# Substitutions in an antibody Fv against an EthD domain protein

The target is an EthD domain-containing protein from Actinomycetes: MTILYGTPTDPAAFREYYMQTHVPLARKMTGLTGWNLQWTDGNPDWILVAELYAEDKAAMDAVLASPEGRAASADLDNFVTGGVVFLTGEEEQVALS

The starting Fv is: VH: QVQLQESGPGLVKPSETLSLTCTVSGFPVTSAPQHWVRQAPGKGLEWLGVIFRNGATNYNTPFTSRLTISVDTSKNQFSLKLSSVTAADTAVYYCARSQDMPFAHWGQGTLVTVSS VL: EIVLTQSPDFQSVTPKEKVTITCRASQSVFLFLHWYQQKPDQSPKLLIKHADELESGIPSRFSGSGSGTDFTLTINSLEAEDAATYYCQQRISKILTFGQGTKLEIK

Here is the predicted structure of the unmutated complex.
């Protein structure tokens, strides 16, 4: 699952809250197999791309519907000022020689 | 217990500025995002904007040039100013406080009529 | 902008019947869809948060379901006091939007 965070009015405050408050709260979720963050290089529309991984779609749905997943989602009210987009899909690996 | 109460003039002349205040009781006004919503007579709910805990604001697109939301922490209030009003701005105006994303607390609403 | 379209706009209903109201989003709002009840001359009241979580103090005859773009509010055994207008709301985008409303009246 990909989460796109819109550029906020205060990027430094967003990053501080995300790393110091949101991440510890969201780490209480169980059932993820990976979680990566990409802080963008001055993009005017997007500040952060988060990639969340689970075994399959059912596992991801269960993580997000859990009390911990719902608490992480509710926390967005506290720091997301530029909006957020959630994207799901099947990942295809491209073989590299 | 959180309580929100709108106050301000019920009648505003066209081209003037609509000014409303929401008084927050029970919690600091800066402890959650605070919103303004309006409802024209017989119509649905229209979100106007929000002031976040850190003072940042977002305004609905039609209002970006006319709307100002501000906070007065010493009075535990936040306010709305809508400039250059017309009859289309006649509505019941609500203040609301979000909690965990939805609006858990609403004021009772105040009718503002824009008329000559 | 995310447009929320409710169906039906209006419904005349009989007490004790099951009532279903739908909300469709123009793009995915994931689980960030909330339902409000507004009785005549009253402020909106939060019923359901995050698609399916019942707000404290709301009767258990109310339930919500759905995710992504298609959401449902269900009243399992309608009571006369449930005559009201119901709104869905998304809070995921920078610009919040409400559905146009669904008015329920008692026959």
């Amino acid at each position: 699952m990909t989460i796109l965070y819109g550029t906020p009015t205060d990027p430094a405050a967003f990053r501080e809250y995300y790393m110091q408050t949101h991440v510890p709260l969201a780490r209480k979720m169980t059932g993820l197999t990976g979680w990566n963050l990409q802080w963008t290089d001055g993009n005017p529309d997007w500040i952060l791309v988060a990639e969340l991984y689970a075994e399959d779609k059912a596992a991801m749905d269960a993580v997000l519907a859990s009390p911990e997943g719902r608490a992480a989602s509710a926390d967005l009210d506290n720091f997301v000022t530029g909006g957020v987009v959630f994207l799901t899909g099947e990942e295809e690996q491209v073989a590299l020689s | 217990q959180v309580q929100l109460q709108e106050s301000g003039p019920g009648l505003v002349k066209p081209s003037e500025t609509l000014s409303l205040t929401c008084t927050v009781s029970g919690f600091p006004v800066t402890s959650a995002p605070q919103h303004w919503v309006r409802q024209a007579p017989g119509k649905g709910l229209e979100w106007l904007g929000v002031i976040f805990r850190n003072g940042a604001t977002n305004y609905n697109t039609p209002f970006t040039s006319r709307l100002t939301i501000s906070v007065d922490t010493s009075k535990n209030q936040f306010s709305l100013k809508l400039s250059s009003v017309t009859a289309a701005d006649t509505a019941v105006y609500y203040c609301a406080r979000s909690q965990d994303m939805p609006f858990a607390h609403w004021g009772q609403g105040t009718l503002v009529t824009v008329s000559s | 902008e995310i447009v929320l379209t409710q169906s039906p706009d209006f419904q005349s209903v009989t007490p004790k019947e099951k009532v279903t109201i739908t909300c469709r989003a123009s793009q995915s709002v994931f689980l960030f869809l909330h339902w409000y009840q507004q009785k005549p001359d009253q402020s909106p009241k939060l019923l359901i948060k995050h698609a399916d979580e019942l707000e404290s103090g709301i009767p258990s005859r109310f339930s919500g379901s759905g995710s992504g773009t298609d959401f449902t509010l269900t009243i399992n055994s309608l009571e006369a006091e449930d005559a009201a207008t119901y709104y869905c709301q998304q809070r995921i985008s920078k610009i919040l939007t409400f559905g146009q409303g669904t008015k329920l009246e008692i026959k």

The site combines a helical stretch of the target, including Arg70, Ser73, Ala74 and Asp77, with a loop around Thr81 and a strand from Val84 to Phe86. Binder residues are labelled VH or VL, and numbering runs sequentially along each chain. All structures and binding effects here come from computation, not measurement. Each design is compared with the parent sequence, the best one up to that point.

## VH against the loop and helix

The first design makes VH F52H in CDR-H2, where the phenylalanine rests against target Thr81. Put simply, the binder is predicted to stick about as tightly as before. Histidine keeps the contact, so one flat ring apparently stands in for another. The parent sequence stays unchanged.

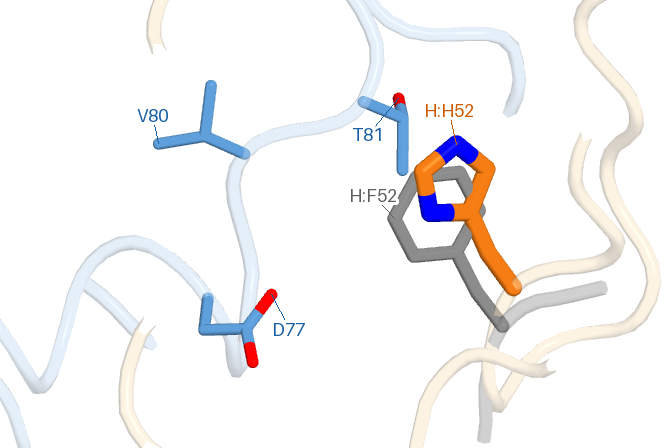
VH F52H beside target Asp77, Val80 and Thr81, with the old side chain gray, the new one orange and target residues blue. Here and below, any dashes link polar atoms that lie close in one sampled model; the text goes by what most predictions agree on, which may be fewer bonds.

VH D100V replaces a CDR-H3 aspartate lying against target Ala74. It renders the binder far less potent in predicted binding and is dropped. The variant cannot be placed reliably on the target; perhaps a branched side chain fits poorly so near the helix.

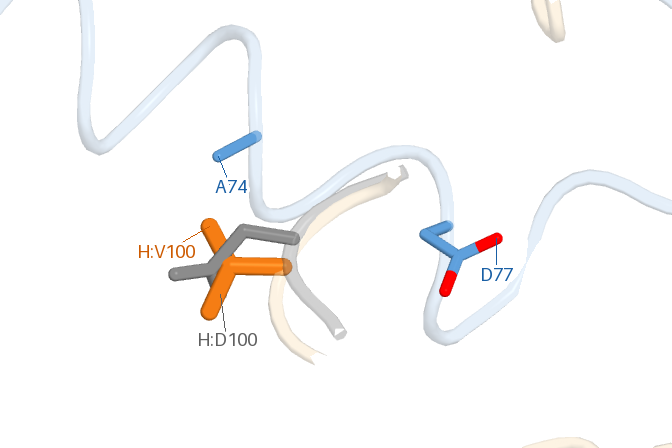
VH D100V with target Ala74 and Asp77.

VH R53L changes a CDR-H2 arginine that only grazes target Asn78. The computed effect is unfavorable, so arginine stays. Leucine grazes the same residue, and the contacts do not explain the loss.

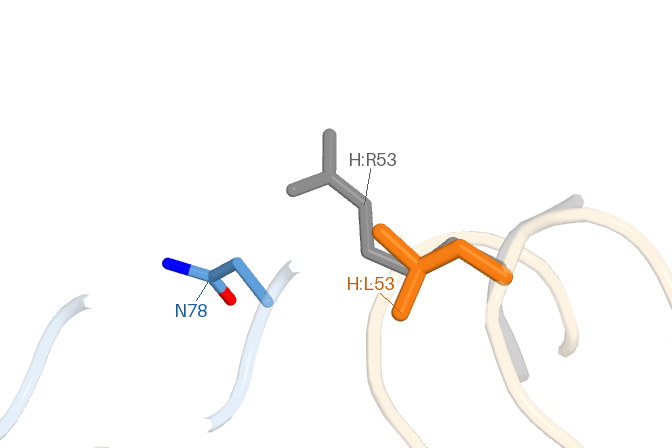
VH R53L with target Asn78.

VH N58Y replaces an asparagine that hydrogen-bonds to the backbone of target Thr81. Predicted engagement of the target wanes sharply, and the substitution is dropped. No dependable binding geometry emerges, but tyrosine is probably too long to reproduce that close polar contact.

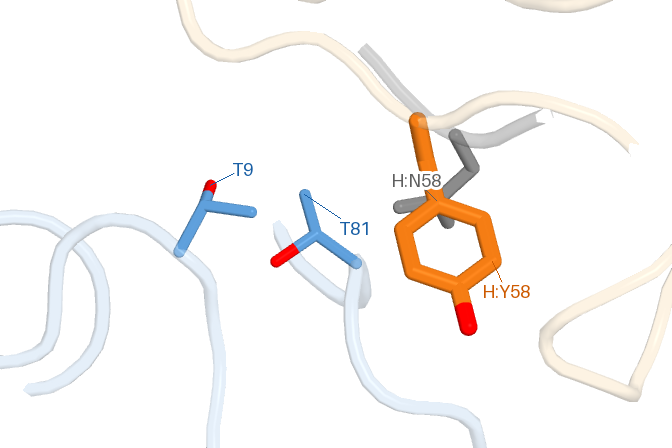
VH N58Y with target Thr9 and Thr81.

## VL beside the strand and target Arg70

VL S93F alters a CDR-L3 serine that just brushes target Gly83. Given this substitution, the binder is expected to bind about the same. The new ring lies against target Val85, yet the added contact brings no clear gain, and serine stays.

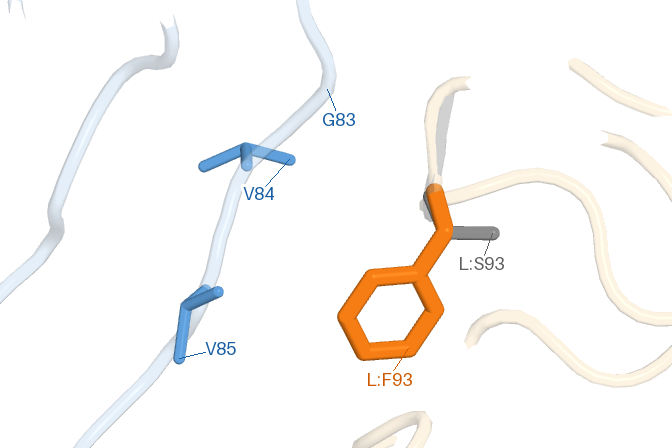
VL S93F with target Gly83, Val84 and Val85.

VL D52N neutralizes a CDR-L2 aspartate that forms a salt bridge with target Arg70. In short, the modelled binder holds on much as before, and the parent sequence stands. Asparagine hydrogen-bonds to the arginine, while neighboring VL Glu53 loses its packing against it. A neutral polar partner seems sufficient here.

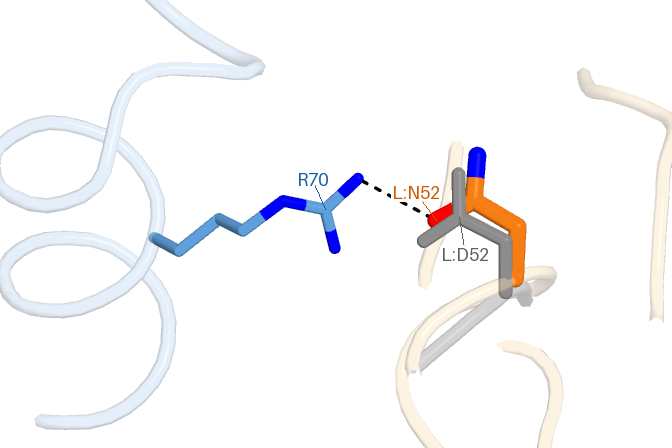
VL D52N with target Arg70.

## CDR-H3 at the helix

VH D100W puts tryptophan in place of the aspartate against target Ala74. This leaves the binder far less potent in the prediction and is not kept. There is no trustworthy model of the complex, though crowding by the large indole is a plausible cause.

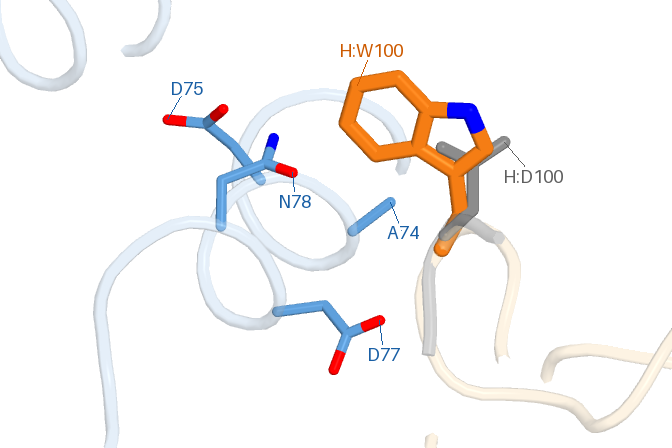
VH D100W with target Ala74, Asp75, Asp77 and Asn78.

VH D100G removes that same side chain from beside target Ala74. The predicted effect is favorable, and this design becomes the parent sequence. The glycine backbone now hydrogen-bonds to target Asp77. Glycine probably lets the loop settle closer while removing a negative charge near that carboxylate. Valine and tryptophan also remove the charge, which suggests that size or backbone freedom is decisive.

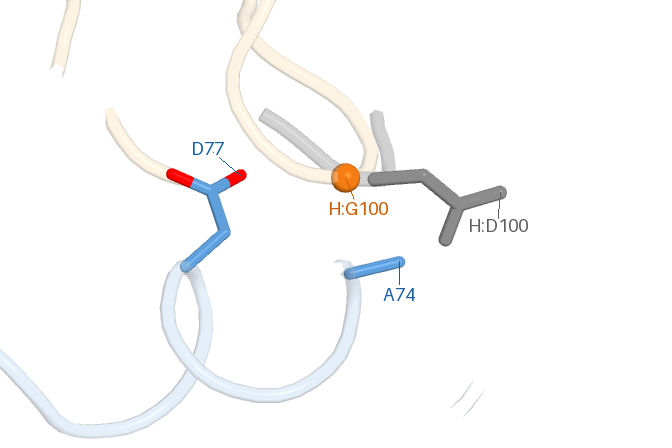
VH D100G with target Ala74 and Asp77.

## Across the VL loops

VL D52Y puts an aromatic ring where aspartate pairs with target Arg70. Modelled engagement weakens, so aspartate stays. Tyrosine loses the salt bridge and merely skims target Ala65. Since asparagine is tolerated, the likely cost is losing a polar link to the arginine altogether.

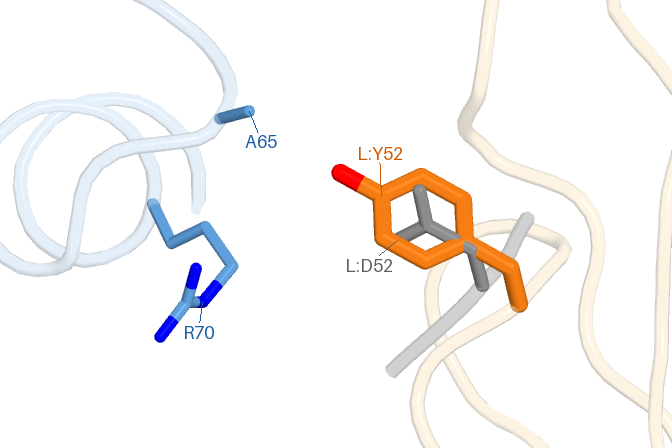
VL D52Y with target Ala65 and Arg70.

VL F32E replaces a CDR-L1 ring seated against target Ser73 and Phe86. With this substitution, the binder is expected to bind worse, and phenylalanine is retained. Glutamate hydrogen-bonds to target Ser73 but gives up Phe86. The new bond presumably cannot repay the lost aromatic packing and the cost of stripping water from a charge.

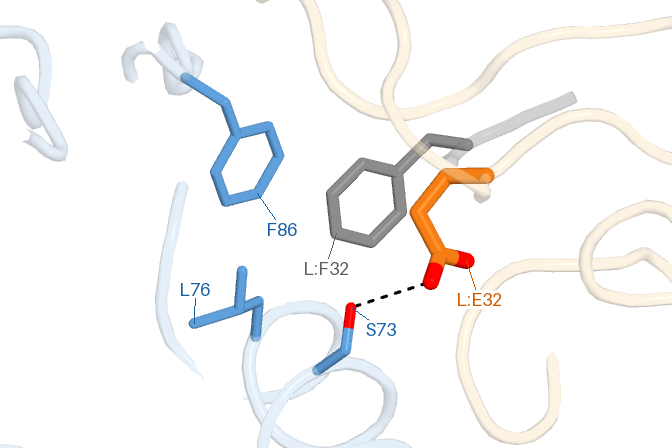
VL F32E with target Ser73, Leu76 and Phe86.

VL L96S changes a CDR-L3 leucine that has no persistent contact with the target. Put simply, the binder is predicted to stick more tightly, and the substitution joins VH D100G in the parent sequence. Serine makes no lasting contact either, so the contacts offer no explanation, although an indirect effect on loop shape is possible.

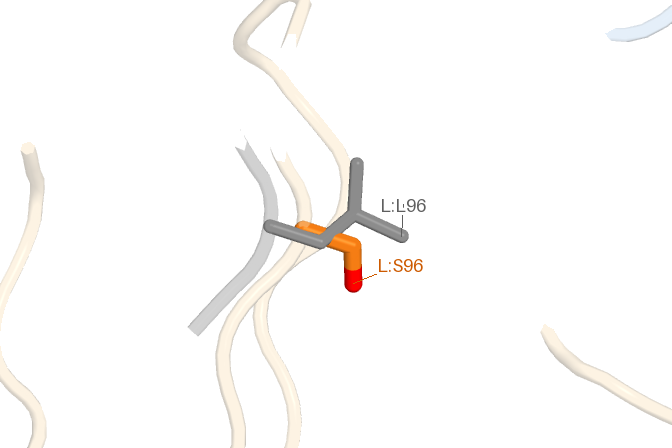
VL L96S, with no target residue near enough to draw.

VL R91P replaces the arginine that forms a salt bridge with target Asp77. It renders the binder less potent in computed binding and is dropped. Proline makes no stable contact with the target. The missing charge pair is the likely cause, and proline may also strain the loop.

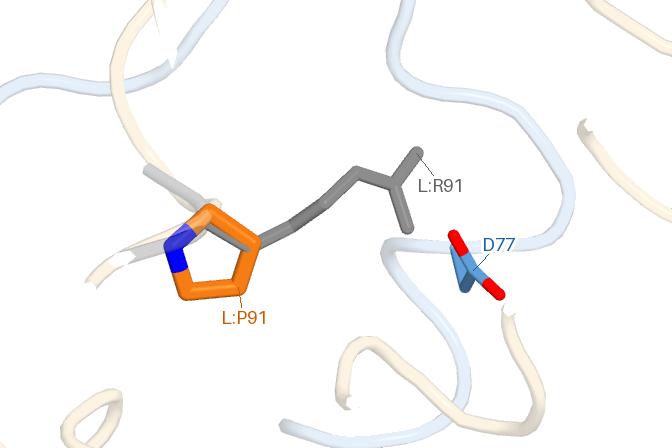
VL R91P with target Asp77.

## VH around target Thr81 and Asp77

VH F52H now enters the updated parent sequence, where phenylalanine still leans on target Thr81. The predicted effect is again essentially neutral, and phenylalanine stays. Histidine preserves the contact, suggesting that the intervening substitutions have not changed this position's tolerance.

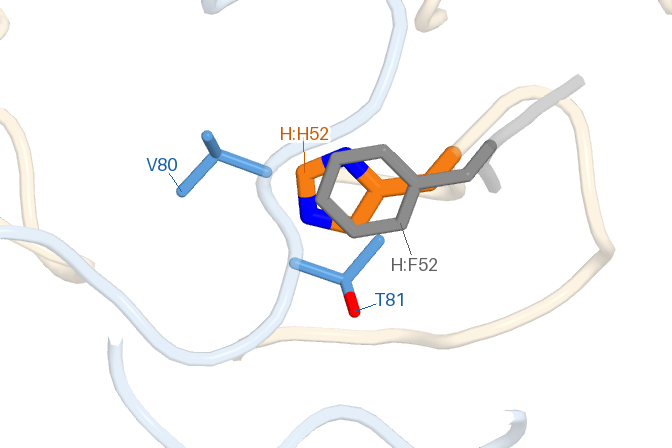
VH F52H with target Val80 and Thr81.

VH S98N lengthens a CDR-H3 side chain that hydrogen-bonds to target Asp77. Computed engagement falls steeply, so serine is kept. The variant's placement on the target is uncertain. Asparagine can also donate hydrogen bonds, so the trouble is probably space or geometry.

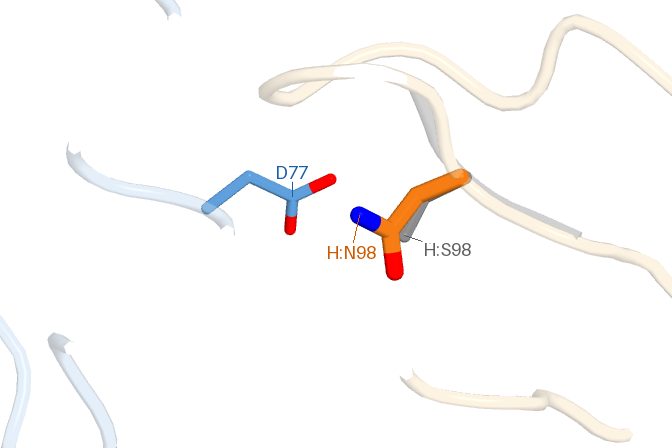
VH S98N laid onto the parent sequence's pose, with target Asp77.

## CDR-L3 and CDR-H2 along the site

VL I92Y replaces an isoleucine that sits against target Val84 and shares a backbone-to-backbone hydrogen bond with it. Given tyrosine, the binder is expected to bind better, and this design becomes the parent sequence. Tyrosine lies against target Phe86 and hydrogen-bonds to its backbone, a combination that plausibly suits a ring bearing a hydroxyl.

The wider interface shifts too, which may contribute. VL Leu31 gains contact with target Ala65 and Arg70, and VH Ala56 trades target Thr9 for Thr81. VL Phe30 leaves target Met1, and VH Arg53 loses a hydrogen bond that it makes to target Asn78 in the preceding parent sequence.

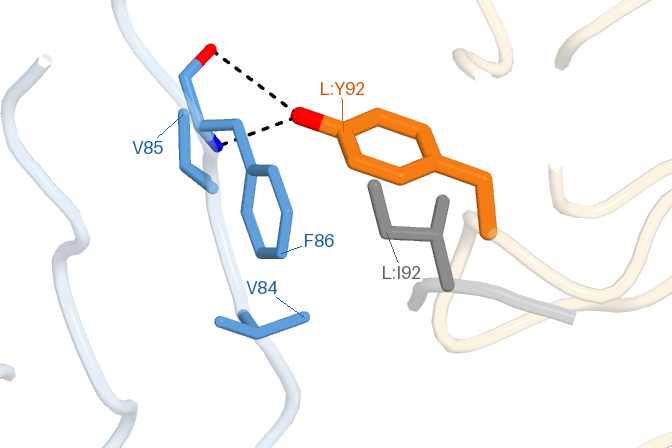
VL I92Y with target Val84, Val85 and Phe86.

VH F52N exchanges the ring against target Thr81 for a small amide. In plain terms, the predicted grip is about the same, and the parent sequence stands. Asparagine still meets the threonine, and VH Arg53 now rests against target Asn78. An aromatic ring therefore seems dispensable here.

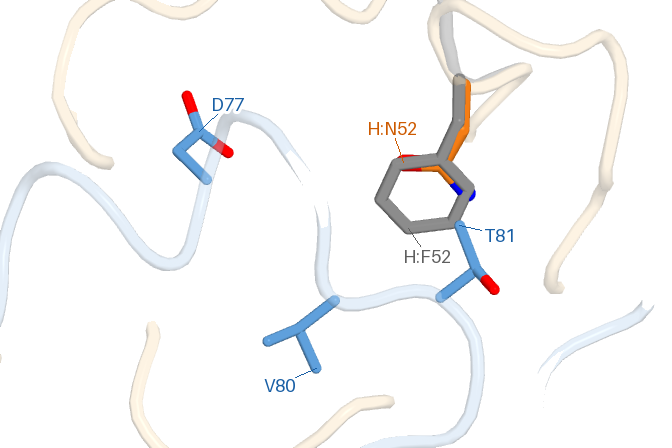
VH F52N with target Asp77, Val80 and Thr81.

VL R91K swaps the arginine paired with target Asp77 for another positive residue. It renders the binder less potent in modelled binding, so arginine stays. Lysine keeps the salt bridge, but VL Leu31 loses target Ala65 and Arg70, VH Ala56 moves from target Thr81 back to Thr9, and VL Phe30 picks up target Leu64. Charge alone appears insufficient; arginine's reach and flat guanidinium may help orient the Fv.

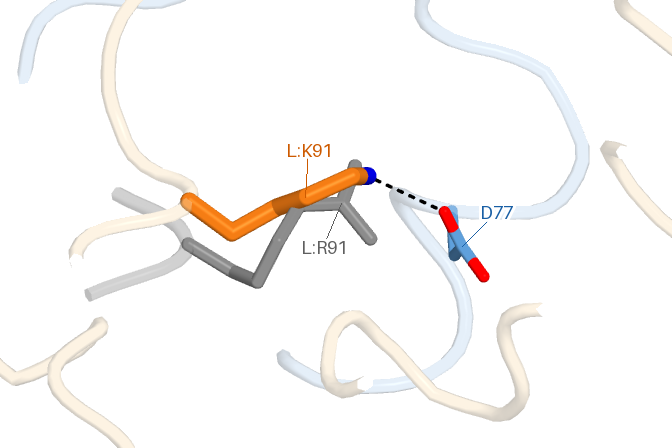
VL R91K with target Asp77.

## The whole interface

The best design carries VH D100G, VL L96S and VL I92Y. It is predicted to bind far better than the start, with a confidently modelled interface.

Its sequence is: VH: QVQLQESGPGLVKPSETLSLTCTVSGFPVTSAPQHWVRQAPGKGLEWLGVIFRNGATNYNTPFTSRLTISVDTSKNQFSLKLSSVTAADTAVYYCARSQGMPFAHWGQGTLVTVSS VL: EIVLTQSPDFQSVTPKEKVTITCRASQSVFLFLHWYQQKPDQSPKLLIKHADELESGIPSRFSGSGSGTDFTLTINSLEAEDAATYYCQQRYSKISTFGQGTKLEIK

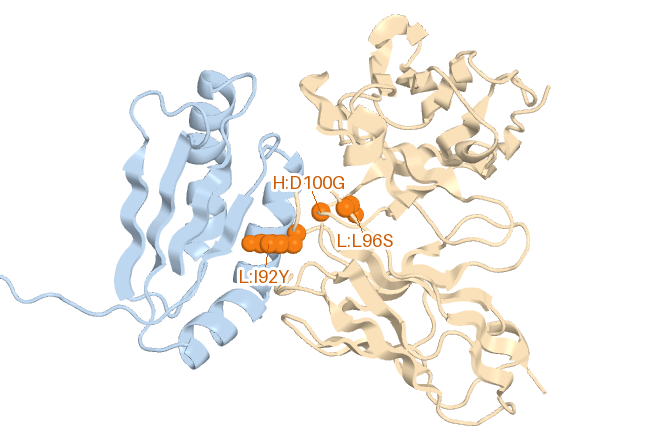
The final complex, with the target pale blue, the binder pale orange and side chains that differ from the start as orange spheres.

The predictions favor a binder closely fitted around target Asp77, with arginine at VL 91, a small hydroxyl side chain at VH 98, and backbone hydrogen bonds from VH Gly100 and Met101. At target Phe86 they favor aromatic packing from VL Phe32 and Tyr92. Target Arg70 is best met by aspartate or asparagine at VL 52, and the backbone of target Thr81 by VH Asn58. Serine at VL 96 and arginine at VH 53 are each preferred to leucine for unclear reasons, while VH 52 and VL 93 tolerate the alternatives tried.

The changes to avoid, on these predictions, are branching or bulk at VH 100, larger side chains at VH 58, VH 98 and VL 52, an acid at VL 32, and replacement of VL Arg91, even by lysine.